Target, an ArpU family transcriptional regulator from Paenibacillus: MIDRDTEIKVVALLVQINFSMVIDRKHPLTEQVIEVVKKMEPVDQQILMLKYLHIDSDSTSHTQIYNDMGLTEAVYRNSRLRGLTNLTKEMDFPFTITMKKRKRYSKKQ

Starting nanobody, numbered sequentially along its chain: DVQLQESGGGSVQAGGSLTLSCTASGLLFGFDTQGWYRQAPGKERELIATITGYGSIKYKDSVQGRFIITRDNTGDNTKSTVTLQMNRLKPEDTAVYYCNTESKLLFKETWGQGTRVTVSS

Co-folded model of the target and the binder:
């Protein structure tokens, strides 16, 4: 299981990639992340794409995703964490991410 | 690495129907936006309809109600078939129709070769 500090860092990378997409700029790690996501179990892929890597991800909640997919919260959470763990392992390089302590809400940038 | 194969074009009398098909492979988990464009002789290419991998659909006003776009994903969302059912066809629908796939995430666009539709009076 991914630890909390590593989860925060990998999520911050995904948030940066999403923000870059929103402002029409390609993040330098986008293709590398996508190559890893392509190899995941289909349910893990779909969760990460919907929550983090889709143009509308910023306004899409965890609850909305697992209800739409017909998953329980527990199954969703475990699948999401498995996908994030896979990213950490496969990318195997330090994440240097400036962390800002704020919650993301359904606001467009 | 998206690849598109179009089919279904041809000639039909006004009032008739045609179904265009576009098979895609190498998709980004079914989240690429797919669409149909057309270009009539002497005119600019125009967007007809789009469908996202999540199923959101938009139509050009002039085809709303006559054309139906659908999408069926397969191969664990790396492949799709997008269809354009064209009903009550008019001579002004005569054009070369192009299938298109766009990835906002990868900033990539792929076009099909085009399929001709001719609607005669």
């Amino acid at each position: 299981m991914i630890d909390r500090d590593t989860e925060i860092k990998v999520v911050a990378l995904l948030v940066q990639i999403n923000f870059s997409m929103v402002i029409d700029r390609k993040h330098p790690l986008t293709e590398q992340v996508i190559e890893v996501v392509k190899k995941m179990e289909p349910v893990d892929q779909q969760i990460l794409m919907l929550k983090y890597l889709h143009i509308d991800s910023d306004s899409t909640s965890h609850t909305q995703i697992y209800n739409d997919m017909g998953l329980t919260e527990a199954v969703y959470r475990n699948s999401r964490l498995r996908g994030l763990t896979n990213l950490t392992k496969e990318m195997d390089f330090p994440f240097t991410i400036t962390m800002k302590k704020r919650k993301r809400y359904s606001k467009k940038q | 690495d998206v690849q598109l194969q179009e089919s279904g074009g041809g000639s039909v009398q006004a009032g008739g129907s045609l179904t265009l098909s576009c098979t895609a492979s190498g998709l980004l988990f079914g989240f690429d936006t797919q669409g149909w464009y057309r270009q009539a002789p002497g005119k600019e290419r125009e967007l007809i309809a789009t469908i996202t991998g999540y199923g959101s659909i938009k139509y050009k006003d002039s085809v709303q109600g006559r054309f139906i776009i659908t999408r069926d994903n397969t191969g664990d969302n790396t492949k799709s078939t997008v269809t354009l059912q064209m009903n009550r066809l008019k001579p002004e629908d005569t054009a070369v129709y192009y299938c298109n796939t766009e990835s906002k995430l990868l900033f990539k666009e792929t076009w099909g070769q085009g399929t001709r539709v001719t609607v005669s009076s």

All structures and outcomes described here were computed, and none was confirmed by experiment.

## Mutant 1: F31L/F107H

For the F31L/F107H variant, the predicted strength of binding stayed about the same. The starting design had no reliable pose for comparison. In the mutant, Leu31 in CDR1 lay against the target's Met49 and His54, while His107 in CDR3 hydrogen-bonded to the target backbone at Arg25 and Lys26. These contacts brought no clear advantage, so the starting design remained the incumbent.

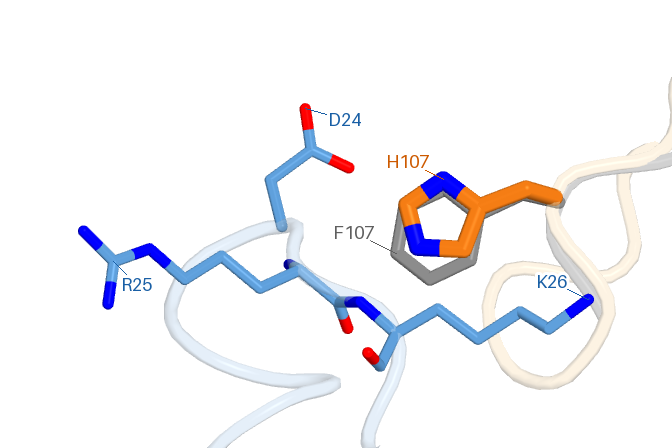
F107H near target Asp24, Arg25 and Lys26, with the old side chain in gray, the new one in orange and target residues in blue. Here and below, any dashes link polar atoms that lie close in one sampled model; only those that persist from model to model count as bonds in the text.

## Mutant 2: F31Y/F107A

Where F31Y/F107A was made, the binder's predicted affinity slipped. The pair added a hydroxyl in CDR1 and removed an aromatic ring from CDR3. Neither mutant nor incumbent could be placed confidently on the target, so contacts could not explain the decline.

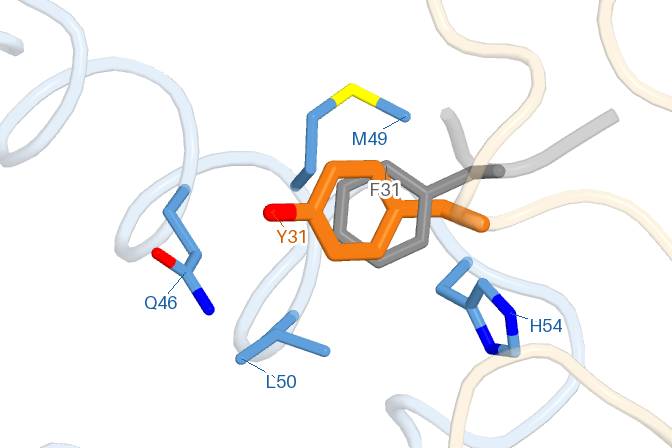
F31Y beside target Gln46, Met49, Leu50 and His54.

## Mutant 3: L105P/F107E

With L105P/F107E in place, the binder was predicted to underperform the incumbent. Again the pose was uncertain. Proline restricts the backbone and glutamate is costly to bury, so either might have made CDR3 a poorer binding surface.

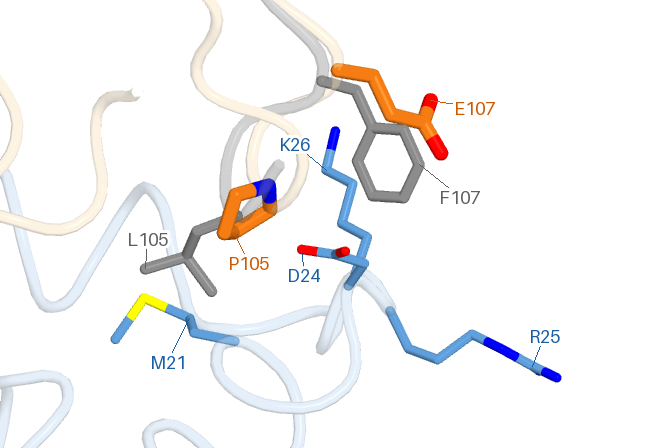
L105P/F107E near target Met21, Asp24, Arg25 and Lys26, with the old binder laid onto the new pose.

## Mutant 4: G53Y/S56R

Under G53Y/S56R, the computed affinity moved sharply upward, and a defined pose emerged. In CDR2, Tyr53 rested on the target's helical Leu50, and Arg56 formed a salt bridge with Asp56 in a target loop. Replacing small residues with a ring and a complementary charge plausibly anchored CDR2, though their contributions could not be separated. This mutant became the incumbent.

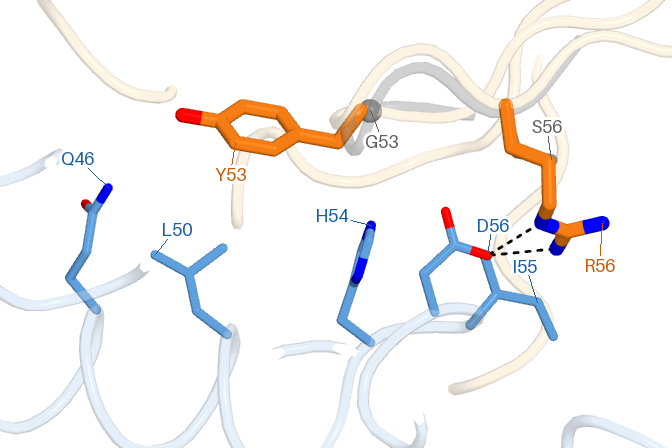
G53Y/S56R near target Leu50, His54 and Asp56, with the old binder superimposed on the new pose.

## Mutant 5: F29L/T52S/L105S

For F29L/T52S/L105S, the modelled strength of binding shrank drastically. In the incumbent, Phe29 in CDR1 had nestled among target Ile34, Val37, Lys38, Gln45 and Met49, and Leu105 in CDR3 had covered target Met21, Ile34, Met49 and Leu53. Thr52 in CDR2 had touched target Ile55 and hydrogen-bonded to Asp56. Trimming all three left no dependable pose, probably because too much nonpolar packing was lost.

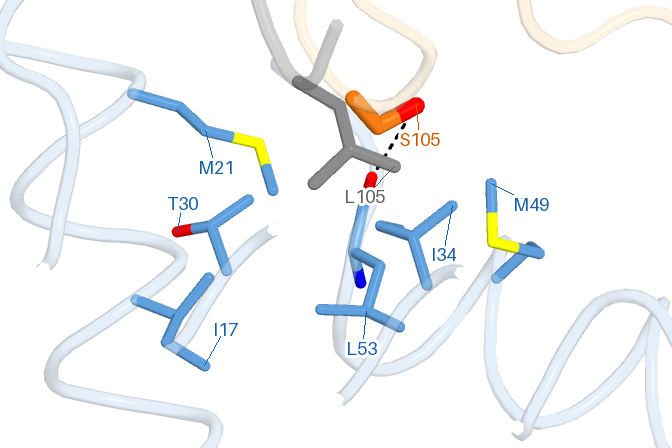
L105S among target Met21, Ile34, Met49 and Leu53.

## Mutant 6: L28F/Y54F/F107R

Where L28F/Y54F/F107R was introduced, predicted affinity climbed. In CDR1, Phe28 reached target Lys38 and Gln45, whereas leucine had made no lasting contact. In CDR2, Phe54 gave up tyrosine's hydrogen bond to target Asp68 but stayed against Leu50, Thr60 and Gln64 and added Ile65. The binder's Tyr53 now bonded to that aspartate instead, and its Phe31 backbone bonded to target His54.

In CDR3, Arg107 traded some aromatic packing for a salt bridge with target Asp24. No substitution could be credited alone, and all three were carried forward.

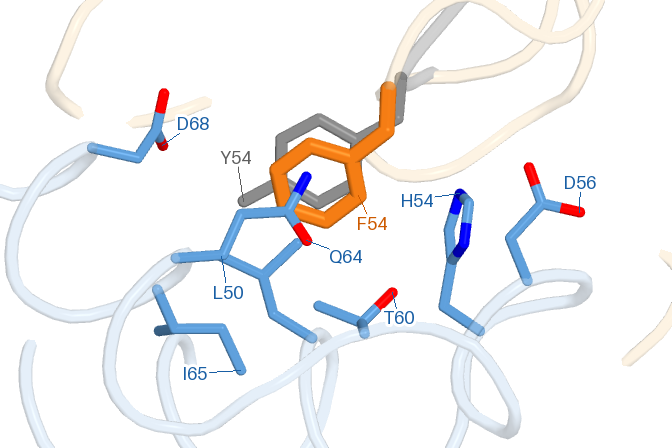
Y54F surrounded by target Leu50, Thr60, Gln64, Ile65 and Asp68.

## Mutant 7: Y53R

With Y53R in place, the binder was expected to fall short of the incumbent. Arg53 made a salt bridge with target Asp68 in place of tyrosine's hydrogen bond, but lost the ring's packing against target Leu50 and His54. In CDR1, Asp32 gained contact with target His54 and Ile55, while the binder's Phe31 left target Gln46, Met49 and Leu50. The charge pair apparently did not repay the lost packing.

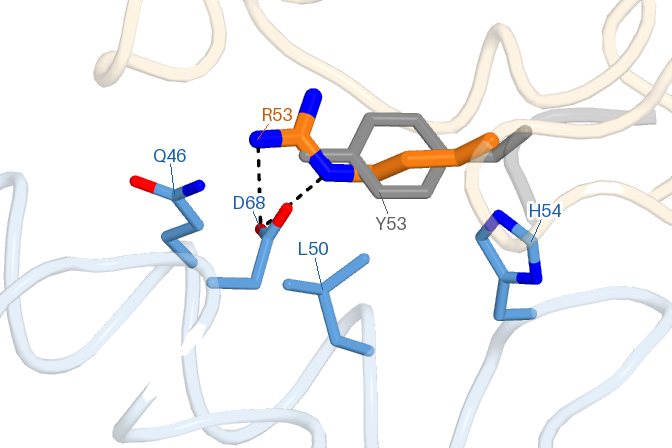
Y53R with target Gln46, Leu50, His54 and Asp68.

## Mutant 8: T33I/K104R

Under T33I/K104R, the modelled affinity hardly moved. Ile33 in CDR1 settled against target Ile55, which threonine had only grazed. In CDR3, Arg104 kept lysine's contacts with target Met21 and Ile55 but exchanged the salt bridge to Asp24 for hydrogen bonds to the backbone of Met21 and Val22. The substitutions might have been neutral or might have cancelled out, and the incumbent stayed.

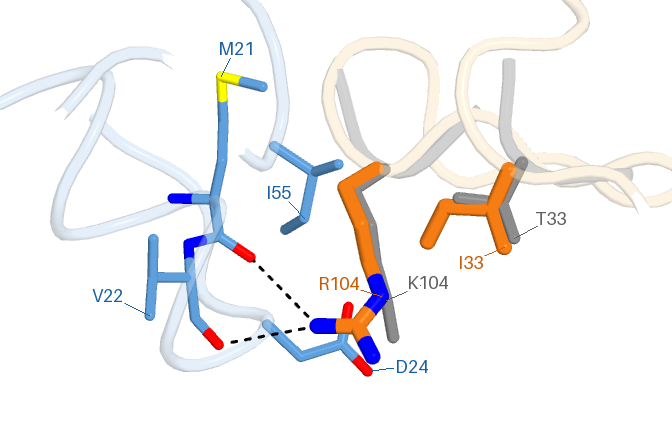
T33I/K104R near target Met21, Val22, Asp24 and Ile55.

## Mutant 9: F28A

For the F28A variant, predicted binding weakened. Alanine lost the ring's hold on target Lys38 and Gln45, and the binder's Arg107 also came away from target Lys26. This suggested that position 28 needed a large side chain to reach the target's helical surface.

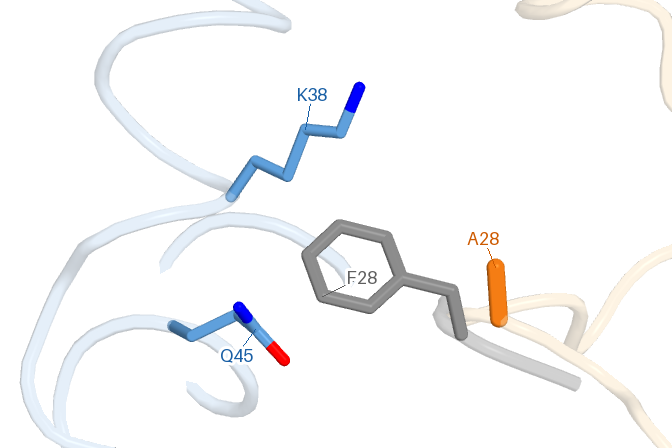
F28A opposite target Lys38 and Gln45.

## Mutant 10: Q34V

Where Q34V was made, the computed affinity dropped. Neither residue at this CDR1 position touched the target consistently, so direct contacts did not explain the result, although the binder's Arg107 lost its contact with target Lys26. Glutamine may have helped support the nanobody's own loops.

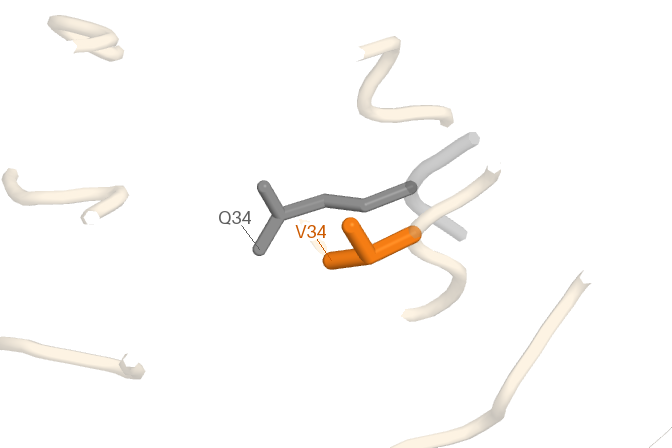
Q34V in the binder, with no target residue close enough to be drawn.

## Mutant 11: T52E/R56G

With T52E/R56G in place, the binder was predicted to trail the incumbent by a wide margin. Both CDR2 positions had engaged target Asp56, Thr52 through a hydrogen bond and Arg56 through a salt bridge. Glycine removed the bridge, and Glu52 put a negative charge beside the aspartate, probably turning attraction into repulsion. The binder's Tyr53 also lost its hydrogen bond to target Asp68.

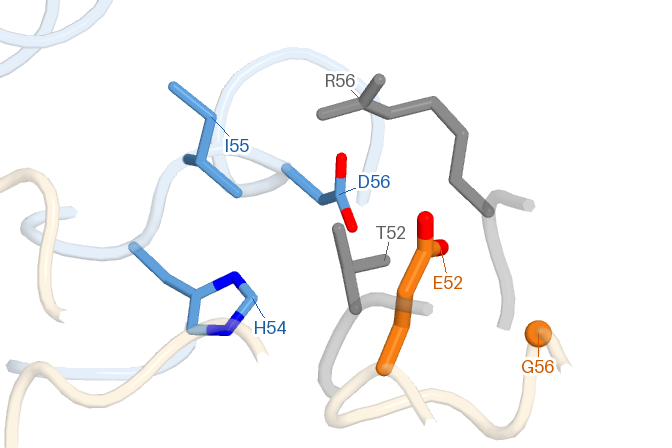
T52E/R56G beside target His54, Ile55 and Asp56.

## Mutant 12: T33I

Under T33I alone, predicted affinity moved upward. The nonpolar Ile33 pressed against target Ile55, and its CDR1 neighbour Asp32 gained contacts with target His54 and Ile55, including a hydrogen bond to the latter's backbone. These gains seemingly outweighed the contacts that the binder's Phe31 lost with target Gln46, Leu50 and His54. The mutant became the incumbent, and the result implied that K104R had masked the benefit earlier.

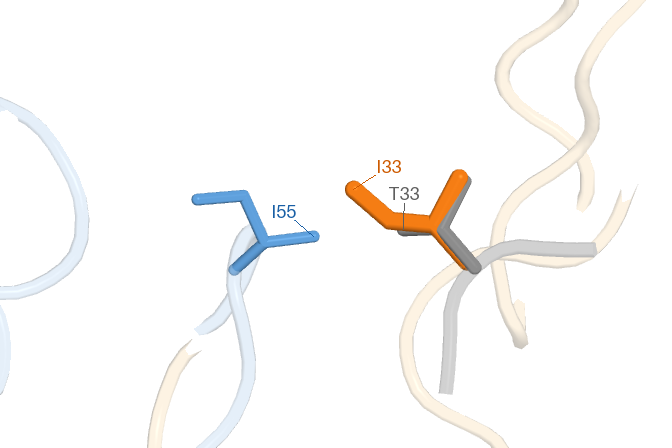
T33I next to target Ile55.

## Mutant 13: I33E/R107Y

For I33E/R107Y, the expected strength of binding shrank. Glu33 no longer met target Ile55, a hydrophobic partner ill suited to a carboxylate. Tyr107 gave up the salt bridge with target Asp24, though it hydrogen-bonded to the backbone of Arg25 and Lys26. Either substitution could have contributed to the loss.

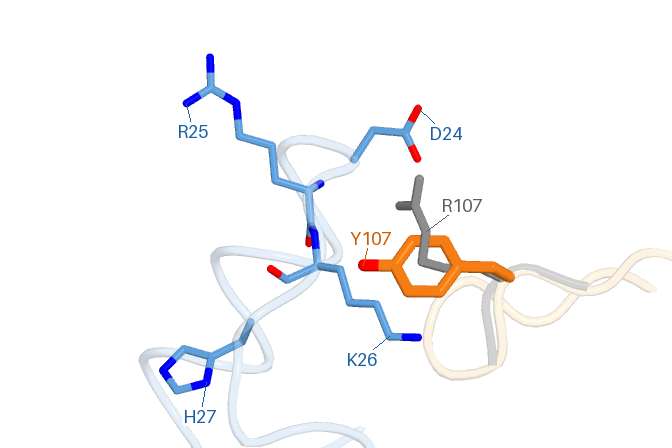
R107Y alongside target Asp24, Arg25, Lys26 and His27.

## Mutant 14: L105K

Where L105K was made, the modelled affinity fell steeply, and the binder no longer had a convincing pose. Leu105 had occupied the hydrophobic patch formed by target Met21, Ile34, Met49 and Leu53. Lysine would have had to bury a charge there, which likely disrupted a central anchor.

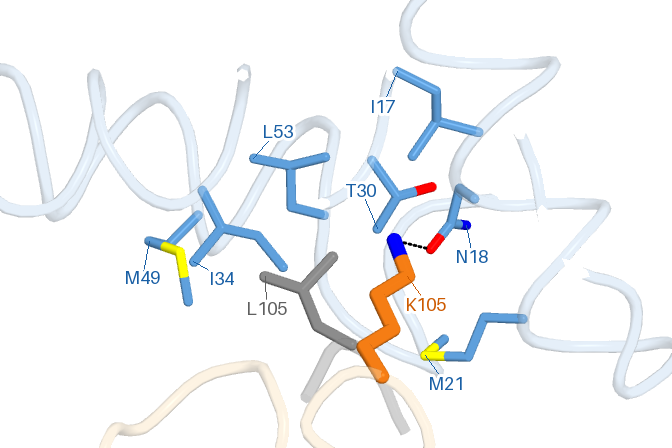
L105K facing target Met21, Ile34, Met49 and Leu53.

## Mutant 15: F28L/R56I

With F28L/R56I in place, the binder was computed to underperform the incumbent. Phe28 had been lying against target Gln45 and Met49, whereas leucine only brushed Lys38 and Gln45. The binder's Ile56 still touched target Asp56 but could not form a salt bridge. Shorter reach and lost charge were both plausible causes.

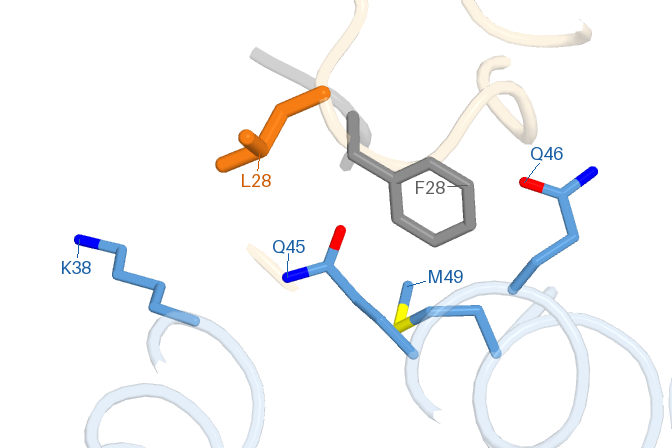
F28L near target Lys38, Gln45, Gln46 and Met49.

## Mutant 16: R107F

Under R107F, predicted affinity was essentially unchanged. The restored phenylalanine lay along target Asp24, Arg25 and Lys26, apparently making up for arginine's salt bridge and backbone hydrogen bond to Asp24, although the binder's Phe29 lost touch with target Ile34. This hinted that mutant 6 had owed more to its other substitutions. The incumbent kept Arg107.

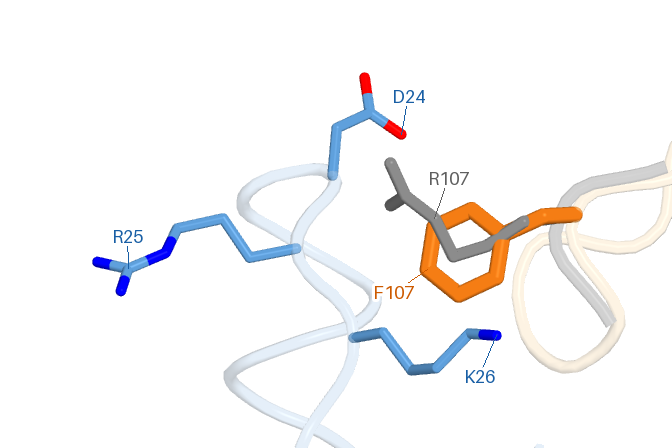
R107F beside target Asp24, Arg25 and Lys26.

## The resulting design

The best design was mutant 12, which carried L28F/T33I/G53Y/Y54F/S56R/F107R and was predicted to bind far better than the start, with a confidently modelled interface.

Its sequence: DVQLQESGGGSVQAGGSLTLSCTASGLFFGFDIQGWYRQAPGKERELIATITYFGRIKYKDSVQGRFIITRDNTGDNTKSTVTLQMNRLKPEDTAVYYCNTESKLLRKETWGQGTRVTVSS

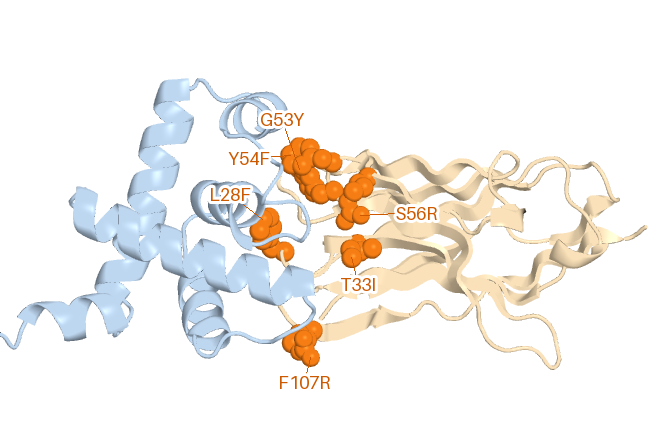
The whole final complex, with the target in pale blue, the binder in pale orange and side chains that differ from the start as orange spheres.

## What this target wants

The predictions favored hydrophobic coverage of the target's helices. The binder's Leu105 was the clearest anchor, sharing target Ile34 and Met49 with Phe29 of CDR1. A large ring suited binder position 28, and the aromatic Tyr53 and Phe54 covered target Leu50, with the tyrosine also bonding to Asp68.

Along the target loop from His54 to Asp56, they favored matched chemistry: nonpolar Ile33 against target Ile55, and a hydrogen-bonding Thr52 and positive Arg56 around target Asp56. Binder position 107 accepted arginine or phenylalanine, while Lys104 and Gln34 were best left alone.

The changes to avoid, by these predictions, were a charge at binder position 105, smaller side chains at the hydrophobic anchors, and trading the Tyr53 ring for a salt bridge. Acidic residues facing target Ile55 or Asp56 also looked unfavorable, though they were tried only alongside other substitutions.